The target is ribonuclease 3 from Cyanobacteriota, possibly a single domain of it: MPAVPSHSLQRCLQKLGLPADLTVNWERLDLALTHESAHATENYEQLELLGDAVLRLAATECLQECFPGASVGELSALRSQLISDRTLAQLATRLGLDAYLMTDPSLKSRGVPTQRLADALEAVVAVVYLETHDLRRIRPWLDPHFQRLAQQLKTDPSRQNYKDLLQQITQKRHRALPQYRITEPGRDGDPQRYRAEVWFQERCLGTGHGPTKKQAEQAAAALGYEALTAAEPQDPAPSKSRSAKGSRHAKG

The starting design is a 90-residue minibinder: SGPLSFTVEYDGEEITITEEDVMAQYGSAEPDPEEESSLEELLAYIEELKSQVAEAEAAGDKEAARLLYHDLRVAIPFYFKRKARRRREQ

The predicted pose of the binder on its target:
């Protein structure tokens, strides 16, 4: 039998919702839970990088199963929110991960920063992934959280930050930023007081309205994001219902 | 009452972990409600862990020393958070 690990590391996995008898490389888990300023190492950064990739894959598979009719743009938007630093930090906090972090005691800052919690959770994901080199322990652990959060995002679109999503895609694809043009057609108190247009490369990608400039911009950004990420319409042709799955996979 | 700080030695380094720093750094996370240990039992556990870290280091068992050190570093903030909760309930 493997050596008995520290009690704190086993309890950490239990609090995260992993099986009580799960065995991992305990030295890697210790590394994943160590604050960068105390023990910054290349190995920690490699765990974080791997965990980010694993989360992207796991979230993608989960979302495709939960929302088989959704467009690529919709899935990409949901995935971006599910694995954002904010979302990962909120999940880490809900699961009590912060209690198991080894931080530099000389730091006088209040609370554990959002980035540190997100990074730690990513590193833990990598530790779990490395035991099997597949998603068999990742998906059962994270799917309930992804499914809950994705449903919340679909039923309350104001929780999605489309301005950030649009900025990310325009920066990645074109190294450029969208621009917003605001007018005020309504009066104070009007739910459509402000009208925003989002422009990119001299084209208006969308318009939106809201009681504040920020809300109008978010509404415009949602339409702009759909315009830039639109997949071709779902093809009802028989090839979608046959073994053509392989050819669609090859596009990924 | 009880200690306001712990001095911990590991890997040739000595650090001091204070109640003030813990309460500022770790936020308001609640102690594990399934933990039934008294404050006196937690303190004894922390002192035992300090001894075990030193013993593992003296034996050259770096892996055991590191894992025991992690237990120690988790136990100290847990003690201070539980002590603070006890004070609020009184």
């Amino acid at each position: 039998m493997p050596a008995v690990p520290s009690h704190s590391l086993q309890r950490c996995l239990q609090k995260l919702g992993l099986p009580a008898d799960l065995t991992v490389n305990w030295e890697r888990l210790d590394l994943a839970l160590t604050h960068e300023s105390a023990h910054a190492t290349e190995n920690y950064e490699q765990l974080e990088l791997l965990g980010d990739a694993v989360l992207r894959l796991a979230a993608t598979e989960c979302l495709q199963e939960c929302f088989p009719g959704a467009s690529v743009g919709e899935l990409s938007a949901l995935r971006s929110q599910l694995i954002s630093d904010r979302t990962l930090a909120q999940l880490a906090t809900r699961l009590g991960l912060d209690a198991y972090l080894m931080t530099d005691p000389s730091l006088k800052s209040r609370g554990v920063p959002t980035q540190r919690l997100a990074d730690a959770l990513e590193a833990v994901v990598a530790v779990v992934y490395l035991e099997t080199h597949d998603l068999r322990r990742i998906r059962p652990w994270l799917d309930p959280h992804f499914q809950r959060l994705a449903q919340q995002l679909k039923t309350d679109p104001s929780r999605q930050n489309y301005k950030d999503l649009l900025q990310q895609i325009t920066q990645k694809r074109h190294r450029a930023l969208p621009q917003y043009r605001i007018t005020e057609p309504g009066r104070d108190g009007d739910p459509q007081r402000y009208r925003a247009e989002v422009w990119f490369q001299e084209r208006c990608l969308g318009t939106g309205h809201g009681p504040t400039k920020k809300q109008a911009e978010q509404a415009a950004a949602a339409l702009g994001y759909e315009a830039l990420t639109a997949a071709e319409p779902q093809d009802p042709a028989p090839s979608k219902s046959r073994s053509a799955k392989g050819s669609r996979h090859a596009k990924g | 009452s009880g200690p306001l700080s712990f001095t911990v030695e590991y890997d040739g380094e000595e650090i001091t972990i204070t109640e003030e720093d813990v309460m500022a750094q770790y936020g308001s996370a609640e102690p594990d409600p399934e933990e039934e240990s008294s404050l006196e039992e937690l303190l004894a556990y922390i002192e035992e862990l300090k001894s075990q870290v030193a013993e593992a280091e003296a034996a050259g068992d770096k892996e055991a020393a590191r894992l025991l050190y992690h237990d120690l570093r988790v136990a100290i903030p847990f003690y201070f958070k539980r002590k603070a909760r006890r004070r609020r309930e009184q």

The site combines the target's nonpolar L9, L33 and M102 with its acidic D30 and polar S6, S8 and T34. The binder's third helix lies across this patch, while its first helix and second strand meet the target loop around P105. All structures and outcomes here reflect a prediction model's view of the interface, not laboratory measurements.

## Positions 21 and 74

Problem: What do the binder swaps D21K and V74L do?

Solution: Predicted affinity is far lower, so the starting design stays. In the first helix, D21 forms a salt bridge with target K108; lysine loses it and hydrogen-bonds to the target's P105 backbone instead. L74, like valine, rests against target S8 and Y100. Either charge reversal or added bulk could be responsible.

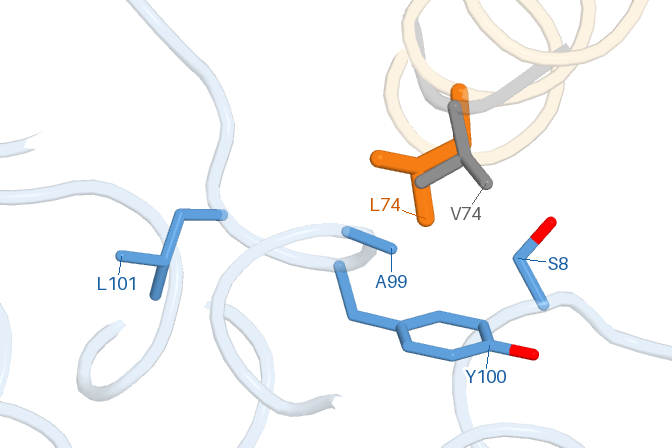
V74L near target S8 and Y100, with the old side chain gray, the new one orange and target residues blue. Here and below, any dashes link polar atoms that lie close in one sampled model; the text follows the consensus of the predictions, so the two can differ.

## Positions 70 and 73

Problem: How do H70R and R73I, both in the third helix, fare?

Solution: This mutant is predicted to bind better and becomes the best design so far. R70 keeps histidine's contacts with target L9, L33 and M102, adding a salt bridge to D30 and hydrogen bonds to T34 and the D30 and L33 backbones. Binder I73 only grazes target P105, giving up contacts with M102 and T103. The network around R70 plausibly outweighs that loss, though neither swap is tested alone.

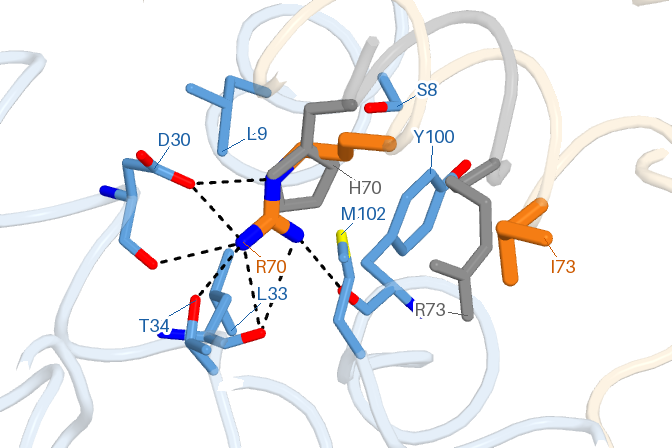
H70R and R73I with target D30, T34 and M102.

## Positions 10 and 29

Problem: What follows from Y10A and A29F?

Solution: The pair is predicted to be tolerated, with no clear gain, and is not kept. Position 10, in the first strand, has no lasting target contact either way. Loop residue F29 newly touches target A99, apparently to little effect.

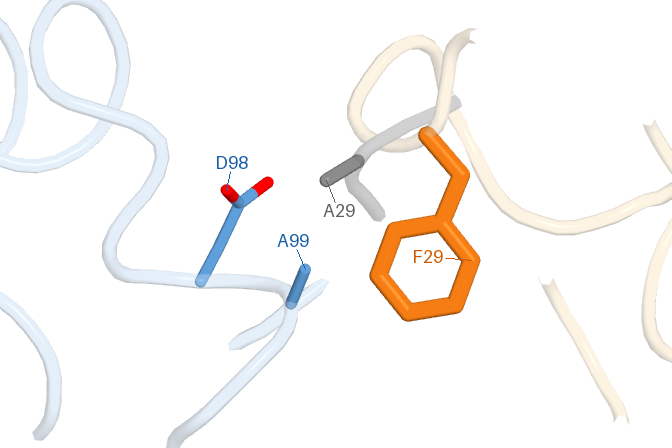
A29F beside target D98 and A99.

## Positions 26 and 66

Problem: How does the binder respond to Y26R and R66M?

Solution: The predicted loss is large, and the mutant cannot be placed reliably on the target. Y26 has no stable partner, but third-helix R66 forms salt bridges with target D30 and E42 and a hydrogen bond with T34. Neutral methionine cannot pair with those acids, a likely cause, although Y26R may contribute.

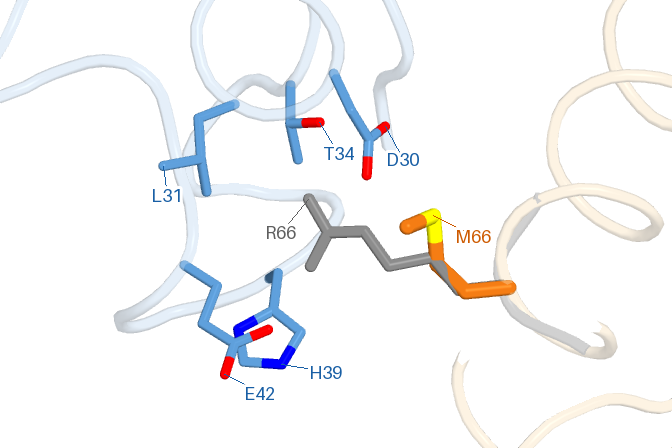
R66M, overlaid on the earlier design's pose, near target D30, T34 and E42.

## Positions 29 and 68

Problem: What is the effect of A29M with L68S?

Solution: Predicted affinity is essentially unchanged, and neither swap is carried forward. Neither position consistently reaches the target, before or after. Elsewhere, binder D21 and Q25 gain contacts with target S109 and K108, while binder L67 leaves target D30.

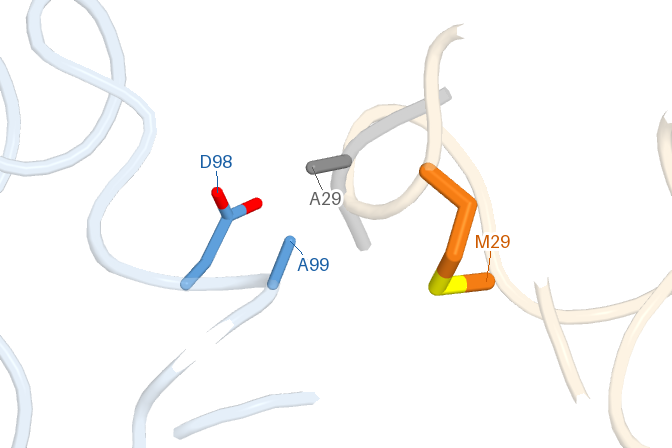
A29M beside target D98 and A99.

## Positions 17, 28 and 70

Problem: What happens with I17V, S28M and R70M?

Solution: The modelled interface deteriorates sharply, leaving no dependable binding arrangement. Beforehand, strand residue I17 touches target P105, and loop residue S28 has no regular partner. Methionine lacks the charge and hydrogen-bond donors that R70 offers target D30 and T34, which may explain much of the loss.

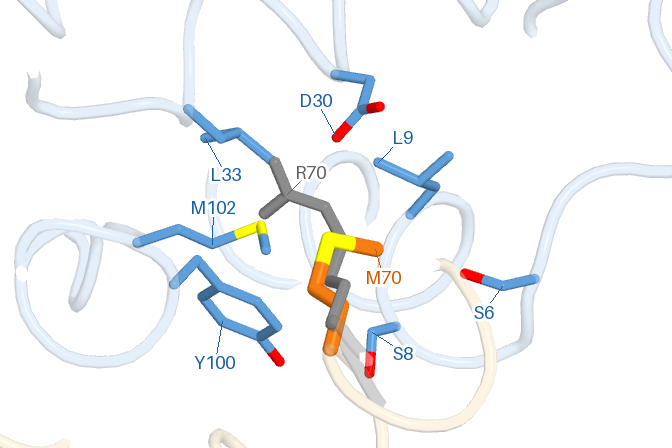
R70M among target L9, D30, L33 and M102.

## Positions 4 and 70

Problem: Where do L4D and R70H lead?

Solution: The mutant is predicted to bind far worse, and its placement is uncertain. Loop residue L4 makes no steady contact, so suspicion falls on losing R70's polar network. Yet histidine engages the target in the starting design, so L4D or the absence of R73 may also matter.

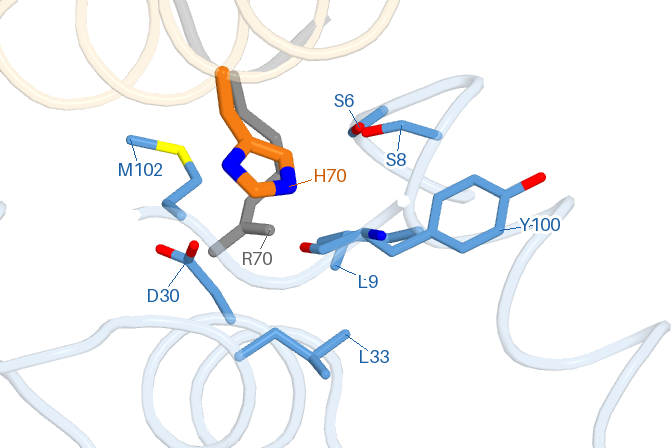
R70H, overlaid on the earlier design's pose, near target D30, L33 and Y100.

## Positions 24, 26 and 77

Problem: What do A24E, Y26F and P77R bring?

Solution: They bring a predicted gain, making this the best design so far. None of the old residues holds a steady target contact. In the first helix, E24 now forms a backbone-to-backbone hydrogen bond with target G111, and F26 lies against target D98 and V112. R77 hydrogen-bonds to the target's A99 and L101 backbones, and removing proline may also steady the third helix. The credit cannot be divided.

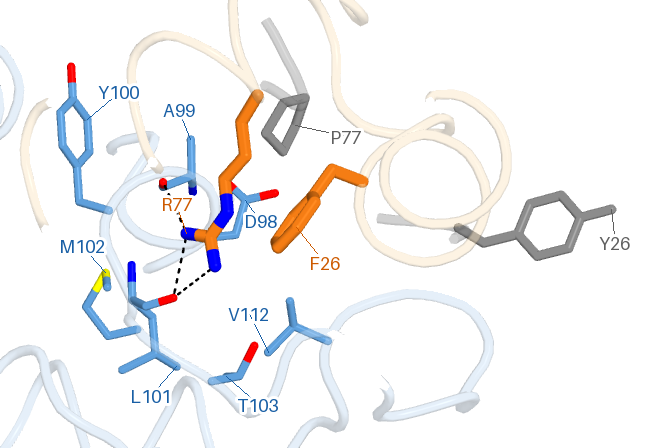
P77R and Y26F with target D98, A99, L101 and V112.

## Positions 32 and 70

Problem: How do D32R and R70Y compare with the best design so far?

Solution: Together they are predicted to be severely damaging. Reversing the charge of loop residue D32 removes its salt bridge to target K15. Y70 still nestles against target L9 and M102 and bonds to the Y100 backbone, but loses arginine's links to D30 and T34. Both losses could count.

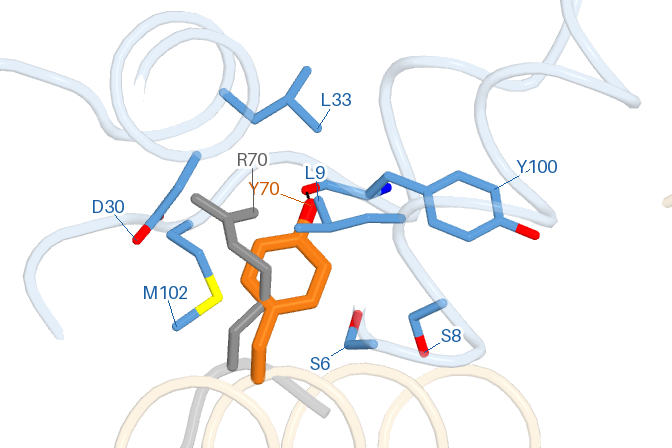
R70Y among target L9, D30, Y100 and M102.

## Positions 21 and 71

Problem: What comes of D21Q and D71Y?

Solution: Predicted affinity is much lower, and no trustworthy complex emerges. By now D21 only brushes the target, whereas D71 hydrogen-bonds to target S6 and S8 and the H7 and S8 backbones. A small acid suits the exposed amides where this target helix begins; bulky tyrosine probably does not.

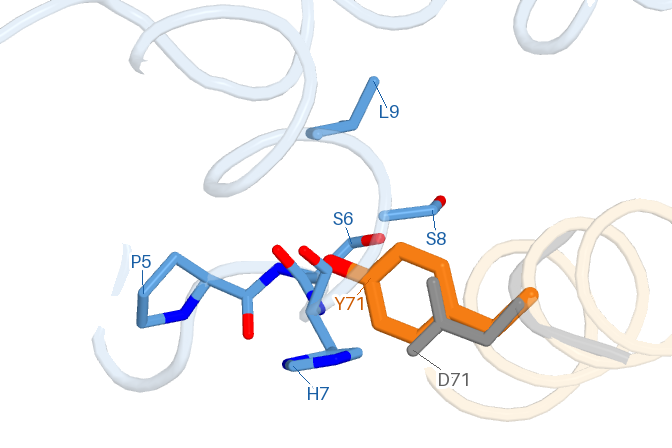
D71Y, overlaid on the earlier design's pose, beside target S6, H7 and S8.

## Positions 45 and 70

Problem: How does a mutant carrying Y45T and R70F perform?

Solution: It suffers a large predicted loss. In the second helix, Y45T removes only a faint contact with target H7. F70 sits against target L9, L33, Y100 and M102 without arginine's polar bonds, suggesting that filling this pocket is insufficient. Binder Y69 and F78 also lose their hold on target M102 and Y100.

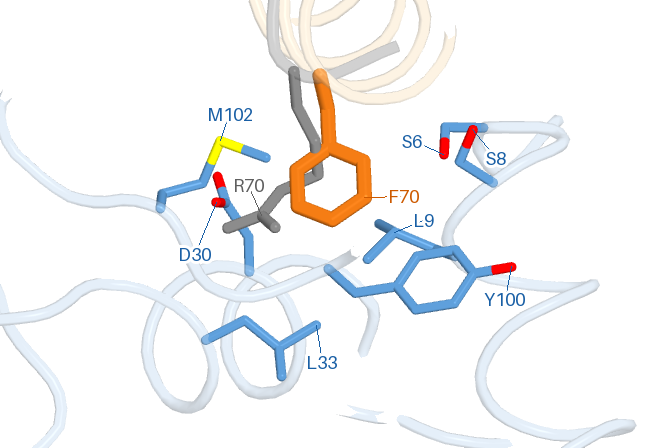
R70F among target L9, L33, Y100 and M102.

## Positions 24, 70 and 77

Problem: What if E24A, R70H and R77P restore the starting residues?

Solution: Binding is predicted to be far worse, with no convincing placement. The swaps remove the arginines that bond to target D30 and T34 and the A99 and L101 backbones, a plausible cause. E24 reaches target G111 through its backbone, so its side chain may matter less.

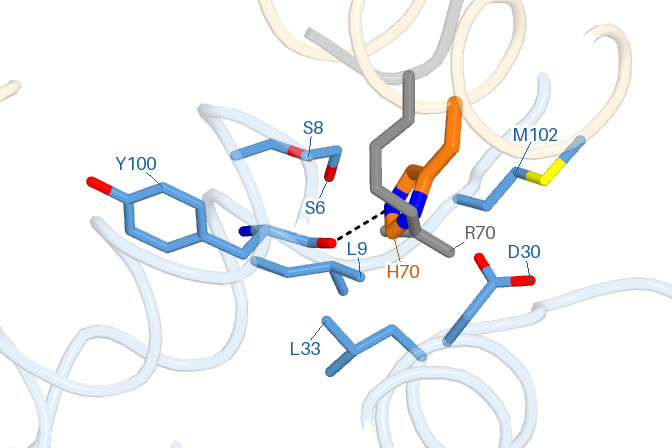
R70H near target D30, L33 and Y100.

## Positions 42 and 73

Problem: What results from L42D and I73V?

Solution: The modelled interface improves, and both swaps are kept. Position 42, in the second helix, makes no steady target contact, and V73 touches target M102 just as isoleucine does. Binder E35 gains packing against target R11, while binder E24 loses its bond to target G111. These contacts do not clearly explain the gain.

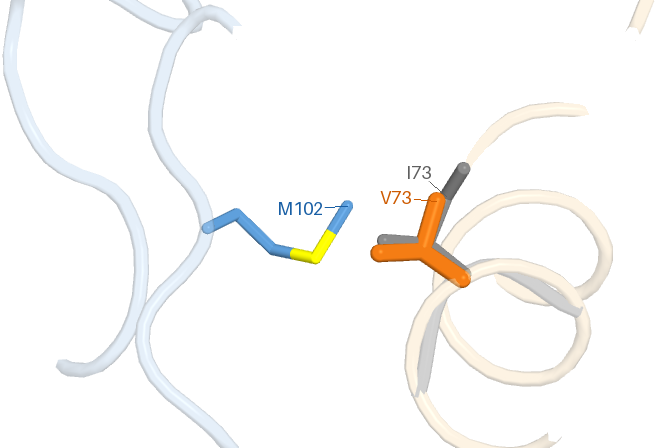
I73V beside target M102.

## Positions 25 and 70

Problem: How do Q25F and R70E affect the design?

Solution: They are predicted to be highly damaging, leaving the binder's position unresolved. Q25 only skims target T103 and L107. Glutamate at position 70 would face target D30 with a like charge, probably turning attraction into repulsion.

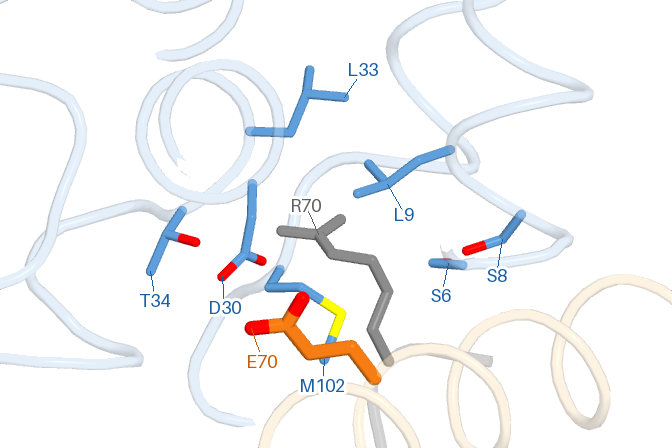
R70E, overlaid on the earlier design's pose, near target D30 and T34.

## What the target wants

The best design overall carries A24E, Y26F, L42D, H70R, R73V and P77R, and is predicted to bind far better than the start, with a confidently modelled interface: SGPLSFTVEYDGEEITITEEDVMEQFGSAEPDPEEESSLEEDLAYIEELKSQVAEAEAAGDKEAARLLYRDLVVAIRFYFKRKARRRREQ

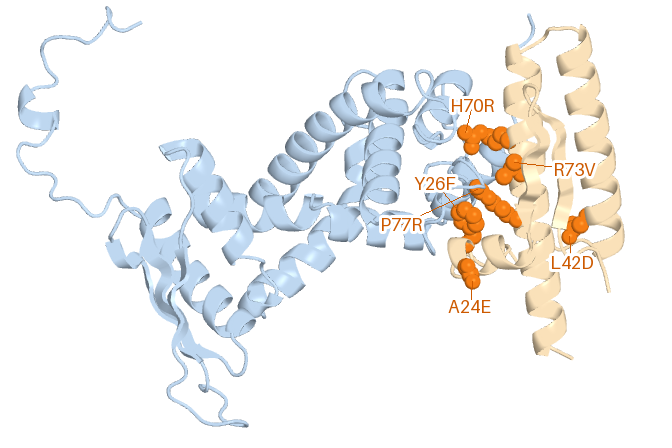
The final complex, with the target pale blue, the binder pale orange and side chains that differ from the start as orange spheres.

The predictions favor an interface carried by the binder's third helix, though swaps made in groups leave individual roles inferred. Position 70 appears to need arginine, whose long chain meets target L9, L33 and M102 while its charged tip engages D30, T34 and nearby backbone. Around it, the models favor a positive residue at 66 for target D30 and E42, a small acid at 71 for target S6 to S8, and a long hydrogen-bond donor at 77 for the target's A99 and L101 backbones. Binder valines 73 and 74 and aromatics Y69 and F78 cover target M102 and Y100, with binder I15, F26 and E35 at the rim.

The predictions argue against neutral or acidic replacements for R70, removing the charge at 66, and bulk at 71. More tentatively, they discourage enlarging V74 or reversing the charges at 21 and 32.